Student: The target is a Mop domain-containing protein: MTIKAINVRNQFKGTIKEIVIGDVLSEIDVQTAAGVVTSVITTRSVRELELQVGSEVIAFVKSTEVSIAKL

The starting antibody Fv, numbered sequentially along each chain, is: VH: QVQLKQSGPGLVQPGGSLSITCTVSGFSLTDHQVHWVRQSPGKGLEWLGVIYSEGDTDYNTPFTSRLSINKDNSKSQVFFKMNSLQSNDTAIYYCARGDNSGEVLFKYWGQGTLVTVSA VL: DIQMTQSPVILSVSPGERVSFSCRASQSISWYLHWYQQRTNGSPRLLIKYADTSISGIPSRFSGSGSGTDFTLSINSVESEDIADYYCQQSRSFPLTFGAGTKLELK

Predicted complex (target, then binder):
Amino acid sequence: MTIKAINVRNQFKGTIKEIVIGDVLSEIDVQTAAGVVTSVITTRSVRELELQVGSEVIAFVKSTEVSIAKL
Amino acid sequence: QVQLKQSGPGLVQPGGSLSITCTVSGFSLTDHQVHWVRQSPGKGLEWLGVIYSEGDTDYNTPFTSRLSINKDNSKSQVFFKMNSLQSNDTAIYYCARGDNSGEVLFKYWGQGTLVTVSA
Amino acid sequence: DIQMTQSPVILSVSPGERVSFSCRASQSISWYLHWYQQRTNGSPRLLIKYADTSISGIPSRFSGSGSGTDFTLSINSVESEDIADYYCQQSRSFPLTFGAGTKLELK
Repeated sequence: MTIKAINVRNQFKGTIKEIVIGDVLSEIDVQTAAGVVTSVITTRSVRELELQVGSEVIAFVKSTEVSIAKL
Repeated sequence: QVQLKQSGPGLVQPGGSLSITCTVSGFSLTDHQVHWVRQSPGKGLEWLGVIYSEGDTDYNTPFTSRLSINKDNSKSQVFFKMNSLQSNDTAIYYCARGDNSGEVLFKYWGQGTLVTVSA
Repeated sequence: DIQMTQSPVILSVSPGERVSFSCRASQSISWYLHWYQQRTNGSPRLLIKYADTSISGIPSRFSGSGSGTDFTLSINSVESEDIADYYCQQSRSFPLTFGAGTKLELK
């Protein structure tokens, strides 16, 4: 197990526009300047973080999870 | 300590415009969103809209064509403007803020601004 | 839009009694339900957030319960200062909506 502070390069400020509450997992749609970014997190986390429509958040993604296609 | 103070009451003629300034203290408008809620005999408590920390807005659908919310972060002021008022717009208008950043529940309220639209 | 229905319209109780306020949503709002008190000539005062979470500075006699569509605010021993109107509000989705309120009176 590596304990390390990691800077996440891809950060998207936005506002939660929709939450789909599931029993164990919830889907969070964040409206950002780059479009809608969707995250899936545990429903316990949604409640513990008090996330709701209108929440202003930062969505992150590690650079290893970003794919590129040439147009 | 968190406070929201609203500009004074208004008497508005039908078809006229309403402007209310909400001056905030104890927090920065760059960290918290501010909501507007009104209370009338006909419709009770009614959410009107929000201005977010970044300056974007969302309005309740019936008001999208006649409501404008703006702010000046450096003056700690939020500006509420509504056009084309009619008698059913007579209400007490509130600005309000959540407990934590990004909340859409209202822990801190302005004192309210009574707006009367004369028939 | 999510409609919030409060009942009864008026509650009349004696000091020291337990009282309960009902709020029902037209569709599931999970735990996104908040309760407010409003005294005559006052702004609303947040009592409970997220159905059952207490608010700093609110007397412990106030409590909330419920989830989904049916919610309850309770005062376990009513005091004279509790004479007010009580409102529920949902934050599950925009537009945010409020119930019509329940008035608490003392006998």

Tutor: The structures and effects described here are a structural model's predictions, plausible but untested by experiment.

Student: What happens with heavy Q33->F and light R92->N?

Tutor: Predicted affinity is about the same, so the start remains the running best. In CDR-H1, hydrogen bonds to target E56 and the G54 backbone give way to ring packing on both. In CDR-L3, the shorter asparagine loses arginine's bond to the target I19 backbone. New light-chain packing on target I21 may help compensate.

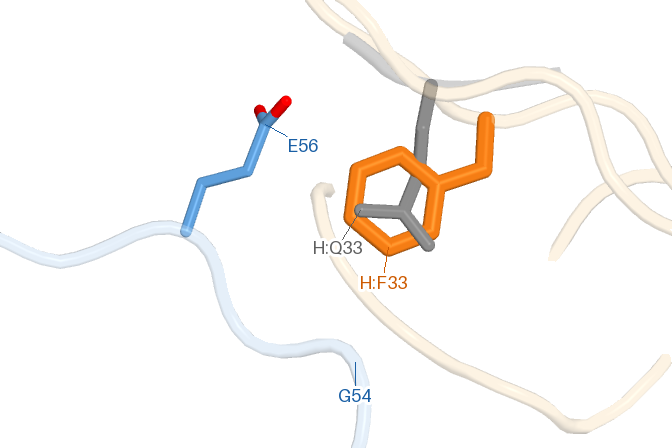
Heavy Q33->F beside target G54 and E56, with the old side chain gray, the new one orange and target residues blue. These views use one predicted model apiece and draw its polar contacts as dashes; the description keeps to bonds found in a majority of the models.

Student: And heavy Q33->N with light R92->F?

Tutor: This is expected to be a weaker binder. The model cannot place it reliably, so its contacts are unknown. Asparagine may be too short for glutamine's bonds, and phenylalanine's ring cannot donate one to target I19.

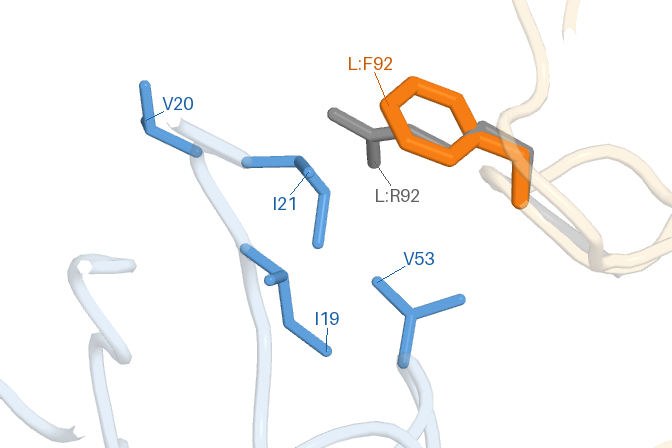
Light R92->F near target I19, V20, I21 and V53.

Student: What about heavy V104->L and light S93->Y?

Tutor: The pair is predicted to bind more weakly. Leucine in CDR-H3 still rests against target Q52, but loses valine's backbone bond to it and its packing on target G54. Tyrosine in CDR-L3 finds no lasting partner. Heavy Q33 also loses both bonds, suggesting a disturbed fit along the target strand.

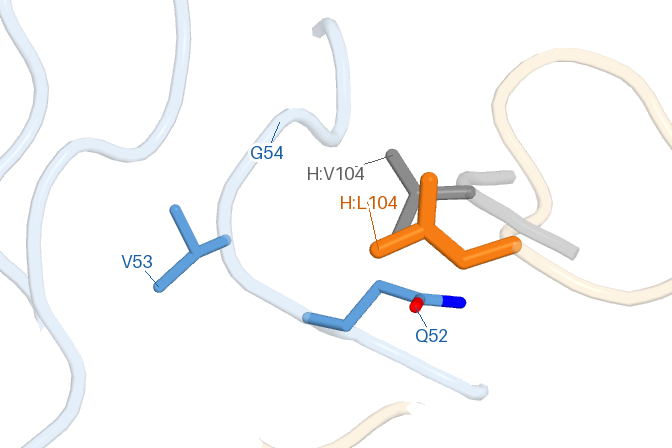
Heavy V104->L beside target Q52, V53 and G54.

Student: How do heavy S53->Y and light F94->L fare?

Tutor: Predicted affinity is much lower, and the binding position becomes uncertain. The serine in CDR-H2 bonded to target E56 through both backbone and side chain, an arrangement a bulky ring may disrupt. The phenylalanine in CDR-L3 covered target G54. Either change could be responsible.

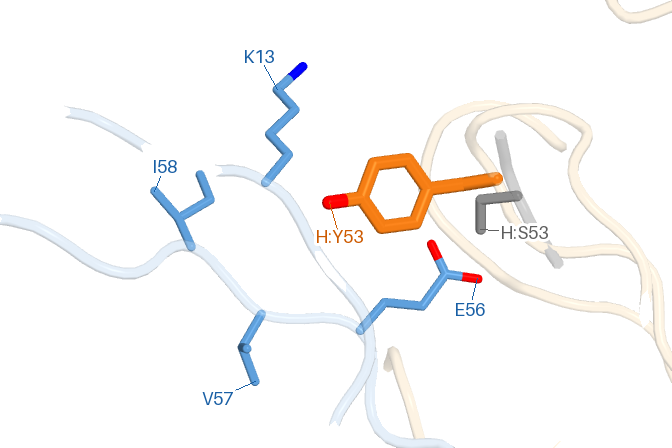
Heavy S53->Y near target K13, E56, V57 and I58.

Student: What do heavy D99->F and light R92->K do?

Tutor: The predicted effect is positive, and both enter the running best. Lysine, another long donor, keeps the bond to the target I19 backbone. Heavy 99, in CDR-H3, makes no stable target contact before or after, but that loop's contacts shift: heavy G102 gains a backbone bond to target S55, while heavy V104 loses its bond to target Q52 and its packing on G54. These contacts don't clearly explain the gain.

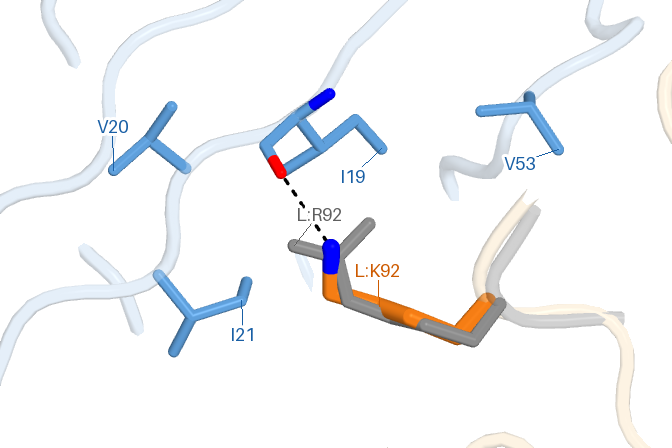
Light R92->K near target I19, V20, I21 and V53.

Student: From there, what about heavy G102->D and heavy V104->F?

Tutor: By the model, this is far less likely to bind, and no reliable arrangement emerges. Aspartate may bring unwelcome charge near the target's acidic E50 and E56, or phenylalanine may be too large for valine's place against target Q52.

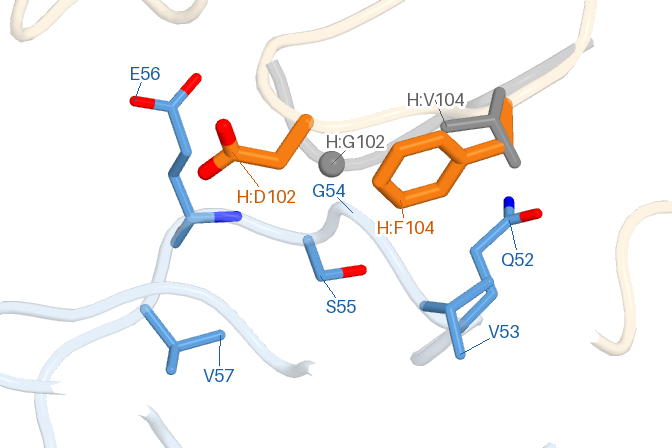
Heavy G102->D and V104->F, laid onto the earlier design's pose, near target Q52 through V57.

Student: And heavy Y52->S with heavy D58->Y?

Tutor: Predicted affinity is lower. In CDR-H2, serine cannot replace the ring that covered target T15, G54 and E56, and the new tyrosine gives up aspartate's salt bridge to target K17 without finding a partner. Heavy Q33 and G102 lose their bonds too.

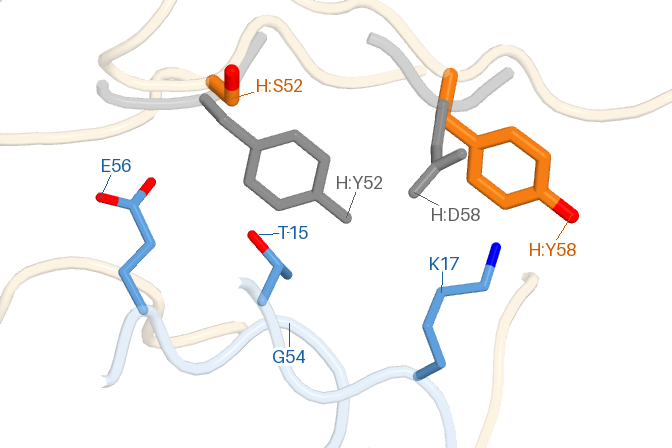
Heavy Y52->S and D58->Y beside target T15, K17, G54 and E56.

Student: What comes of light S30->N and light S93->I?

Tutor: Predicted binding hardly moves, so neither is kept. Asparagine in CDR-L1 packs against target I21, which serine only grazed, while isoleucine merely brushes target V53, as its predecessor did. Light K92 loses its bond, perhaps cancelling any benefit.

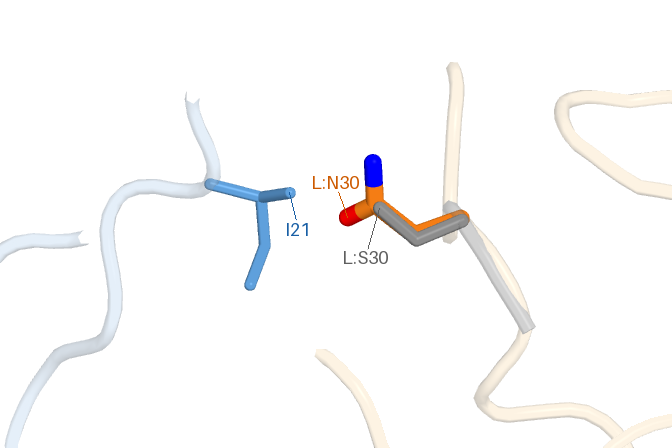
Light S30->N beside target I21.

Student: How about heavy E54->A and light Y50->W?

Tutor: This is predicted to bind more tightly and becomes the running best. In CDR-L2, tryptophan preserves the packing on the target's E50 and Q52 loop, while the hydrogen bond moves from Q52 to E50, whose carboxylate suits an indole NH. Heavy 54, in CDR-H2, only skims target E56 either way, though alanine may ease charge repulsion. Heavy V104 regains its backbone bond as heavy G102 loses its own. Neither change can be credited separately.

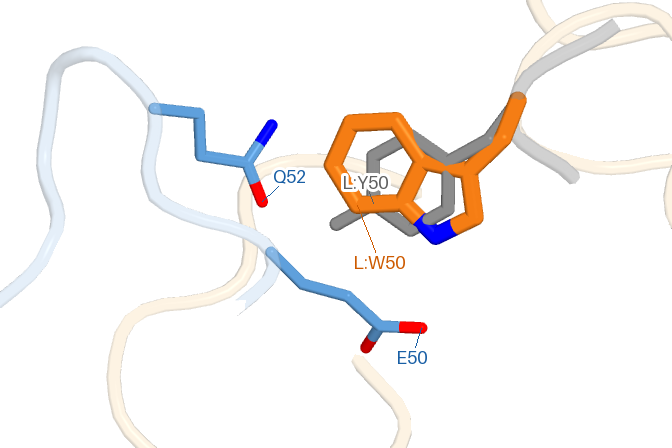
Light Y50->W beside target E50 and Q52.

Student: What follows from heavy N100->D and heavy G102->N?

Tutor: The predicted effect is about neutral, and the running best stays. Both CDR-H3 residues had only glancing contacts. Aspartate loses the one with target E50, and asparagine just brushes target Q52. Heavy V104's backbone bond disappears, apparently at little cost.

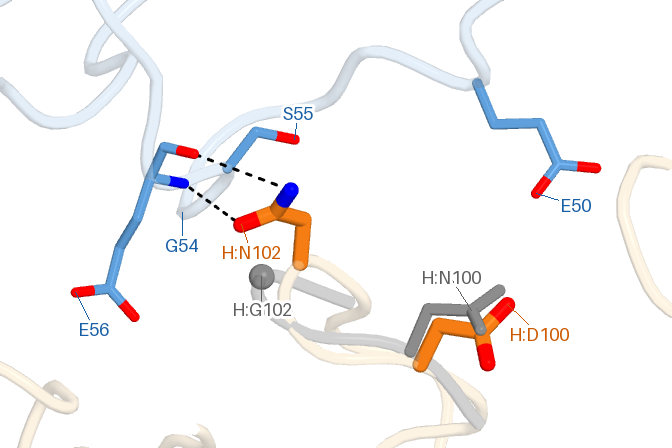
Heavy N100->D and G102->N near target E50, G54, S55 and E56.

Student: And heavy Y52->Q with light W50->L?

Tutor: A weaker binder is expected. Glutamine bonds to target T15 but gives up tyrosine's broad packing. Leucine still lies against target E50, without tryptophan's bond or its packing on Q52. The salt bridge to target K17 goes, although two others form. As with heavy Y52->S, losing aromatic coverage may be the cost.

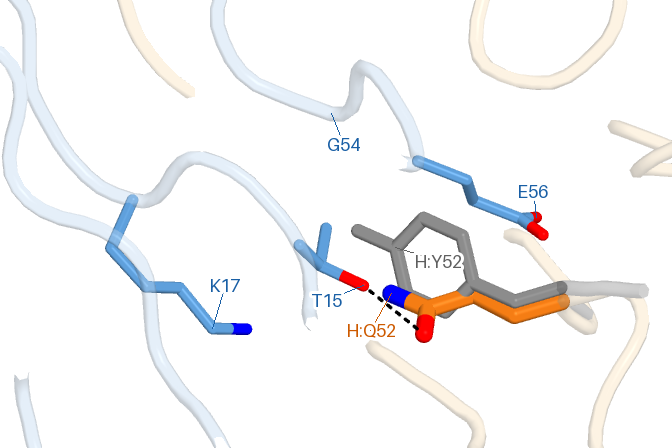
Heavy Y52->Q beside target T15, K17, G54 and E56.

Student: What about heavy G102->L and heavy E103->I?

Tutor: Predicted affinity is higher, and both join the running best. Leucine packs against target L51 and makes a backbone bond to S55. Isoleucine lies against target E50, where glutamate had put two negative charges close together. Heavy S101 now pairs backbones with target E56, and light K49 and D52 form salt bridges to target E50 and R47, though light S91 loses its bond to Q52. Less repulsion and more nonpolar packing plausibly both contribute.

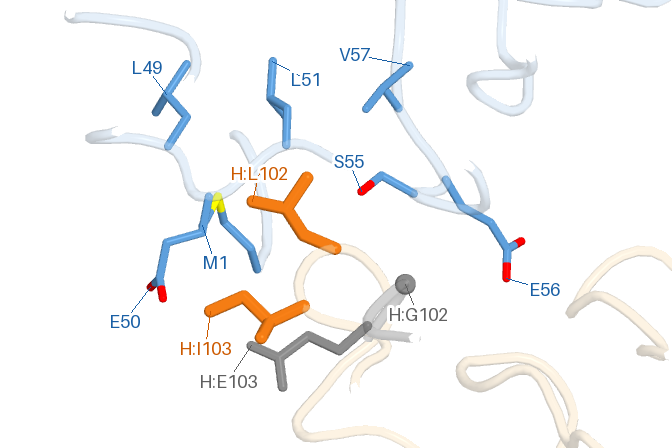
Heavy G102->L and E103->I near target L49, E50, L51, S55 and E56.

Student: How does heavy S101->M with light L96->T turn out?

Tutor: The predicted effect is strongly negative, with no dependable placement on the target. Serine in CDR-H3 sat backbone to backbone with target E56, where methionine may lack room. The CDR-L3 leucine only grazed target V53, but could help support the binder's loops.

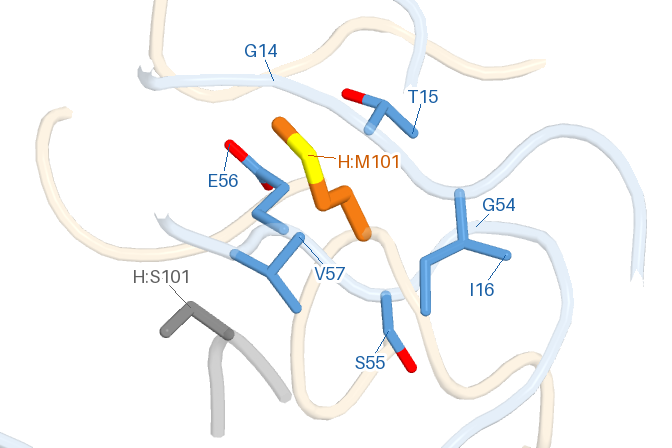
Heavy S101->M, laid onto the earlier design's pose, near target T15, I16, S55 and E56.

Student: And heavy S53->D with heavy L105->N?

Tutor: This is predicted to bind much more weakly. Aspartate keeps the backbone bond to target E56 but replaces serine's side-chain bond with a close pairing of negative charges, a likely penalty. Heavy 105 only skims target Q52 either way, though losing leucine could also unsettle CDR-H3.

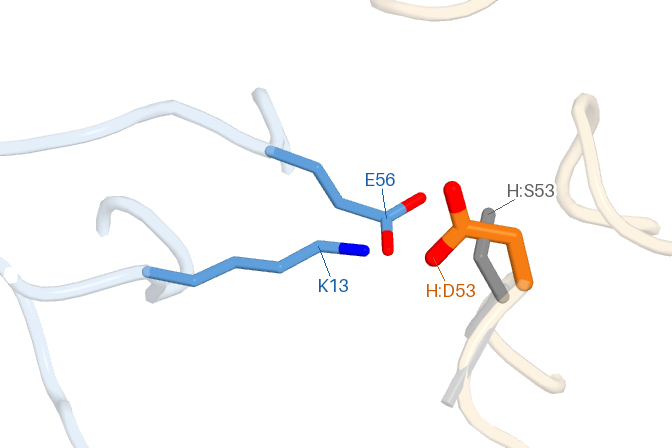
Heavy S53->D beside target K13 and E56.

Student: What do heavy L102->R and light L96->K do?

Tutor: Predicted affinity is essentially unchanged, so neither is kept. Arginine's long stem preserves the packing on target L51, the backbone bond to S55 persists, and a bond to the target L49 backbone appears. Lysine only brushes target Q52 and V53. The extra bond brings no evident net gain.

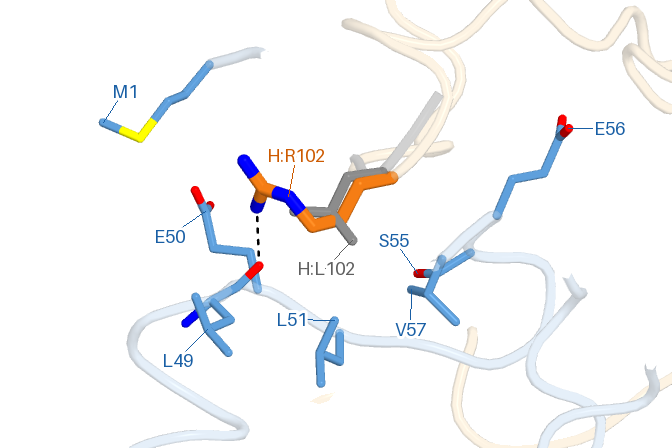
Heavy L102->R near target L49, E50, L51 and S55.

Student: Which design is best overall?

Tutor: It carries heavy E54->A, D99->F, G102->L and E103->I, with light Y50->W and R92->K. It is expected to be a much stronger binder than the start, and its interface is modelled with confidence: VH: QVQLKQSGPGLVQPGGSLSITCTVSGFSLTDHQVHWVRQSPGKGLEWLGVIYSAGDTDYNTPFTSRLSINKDNSKSQVFFKMNSLQSNDTAIYYCARGFNSLIVLFKYWGQGTLVTVSA VL: DIQMTQSPVILSVSPGERVSFSCRASQSISWYLHWYQQRTNGSPRLLIKWADTSISGIPSRFSGSGSGTDFTLSINSVESEDIADYYCQQSKSFPLTFGAGTKLELK

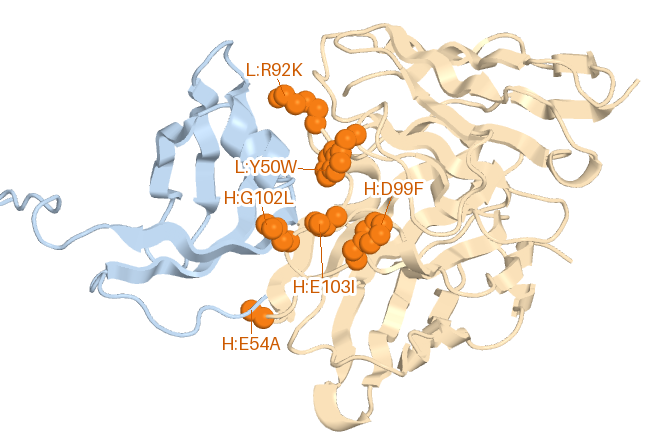
The final complex, with the target pale blue, the binder pale orange and changed side chains as orange spheres.

Student: What does this target want from a binder?

Tutor: Along the target's G54 to E56 strand, the predictions favor small serines at heavy 53 and 101, an aromatic ring at heavy 52, and glutamine at heavy 33, where phenylalanine also appears tolerated. Around the target's E50 to Q52 loop, they favor tryptophan at light 50, leucine or arginine at heavy 102, isoleucine at heavy 103 and compact valine at heavy 104.

Light W31, Y32 and F94 supply further aromatic packing, and lysine at light 92 reaches the target I19 backbone. Heavy D58, light K49 and light D52 complement target K17, E50 and R47.

The predictions argue against acids pressed close to target E50 or E56, bulk at heavy 53, 101 or 104, and losing the ring at heavy 52. Every step with a predicted gain removes a heavy-chain acid, but changes always come in pairs, so each position's preference remains an inference.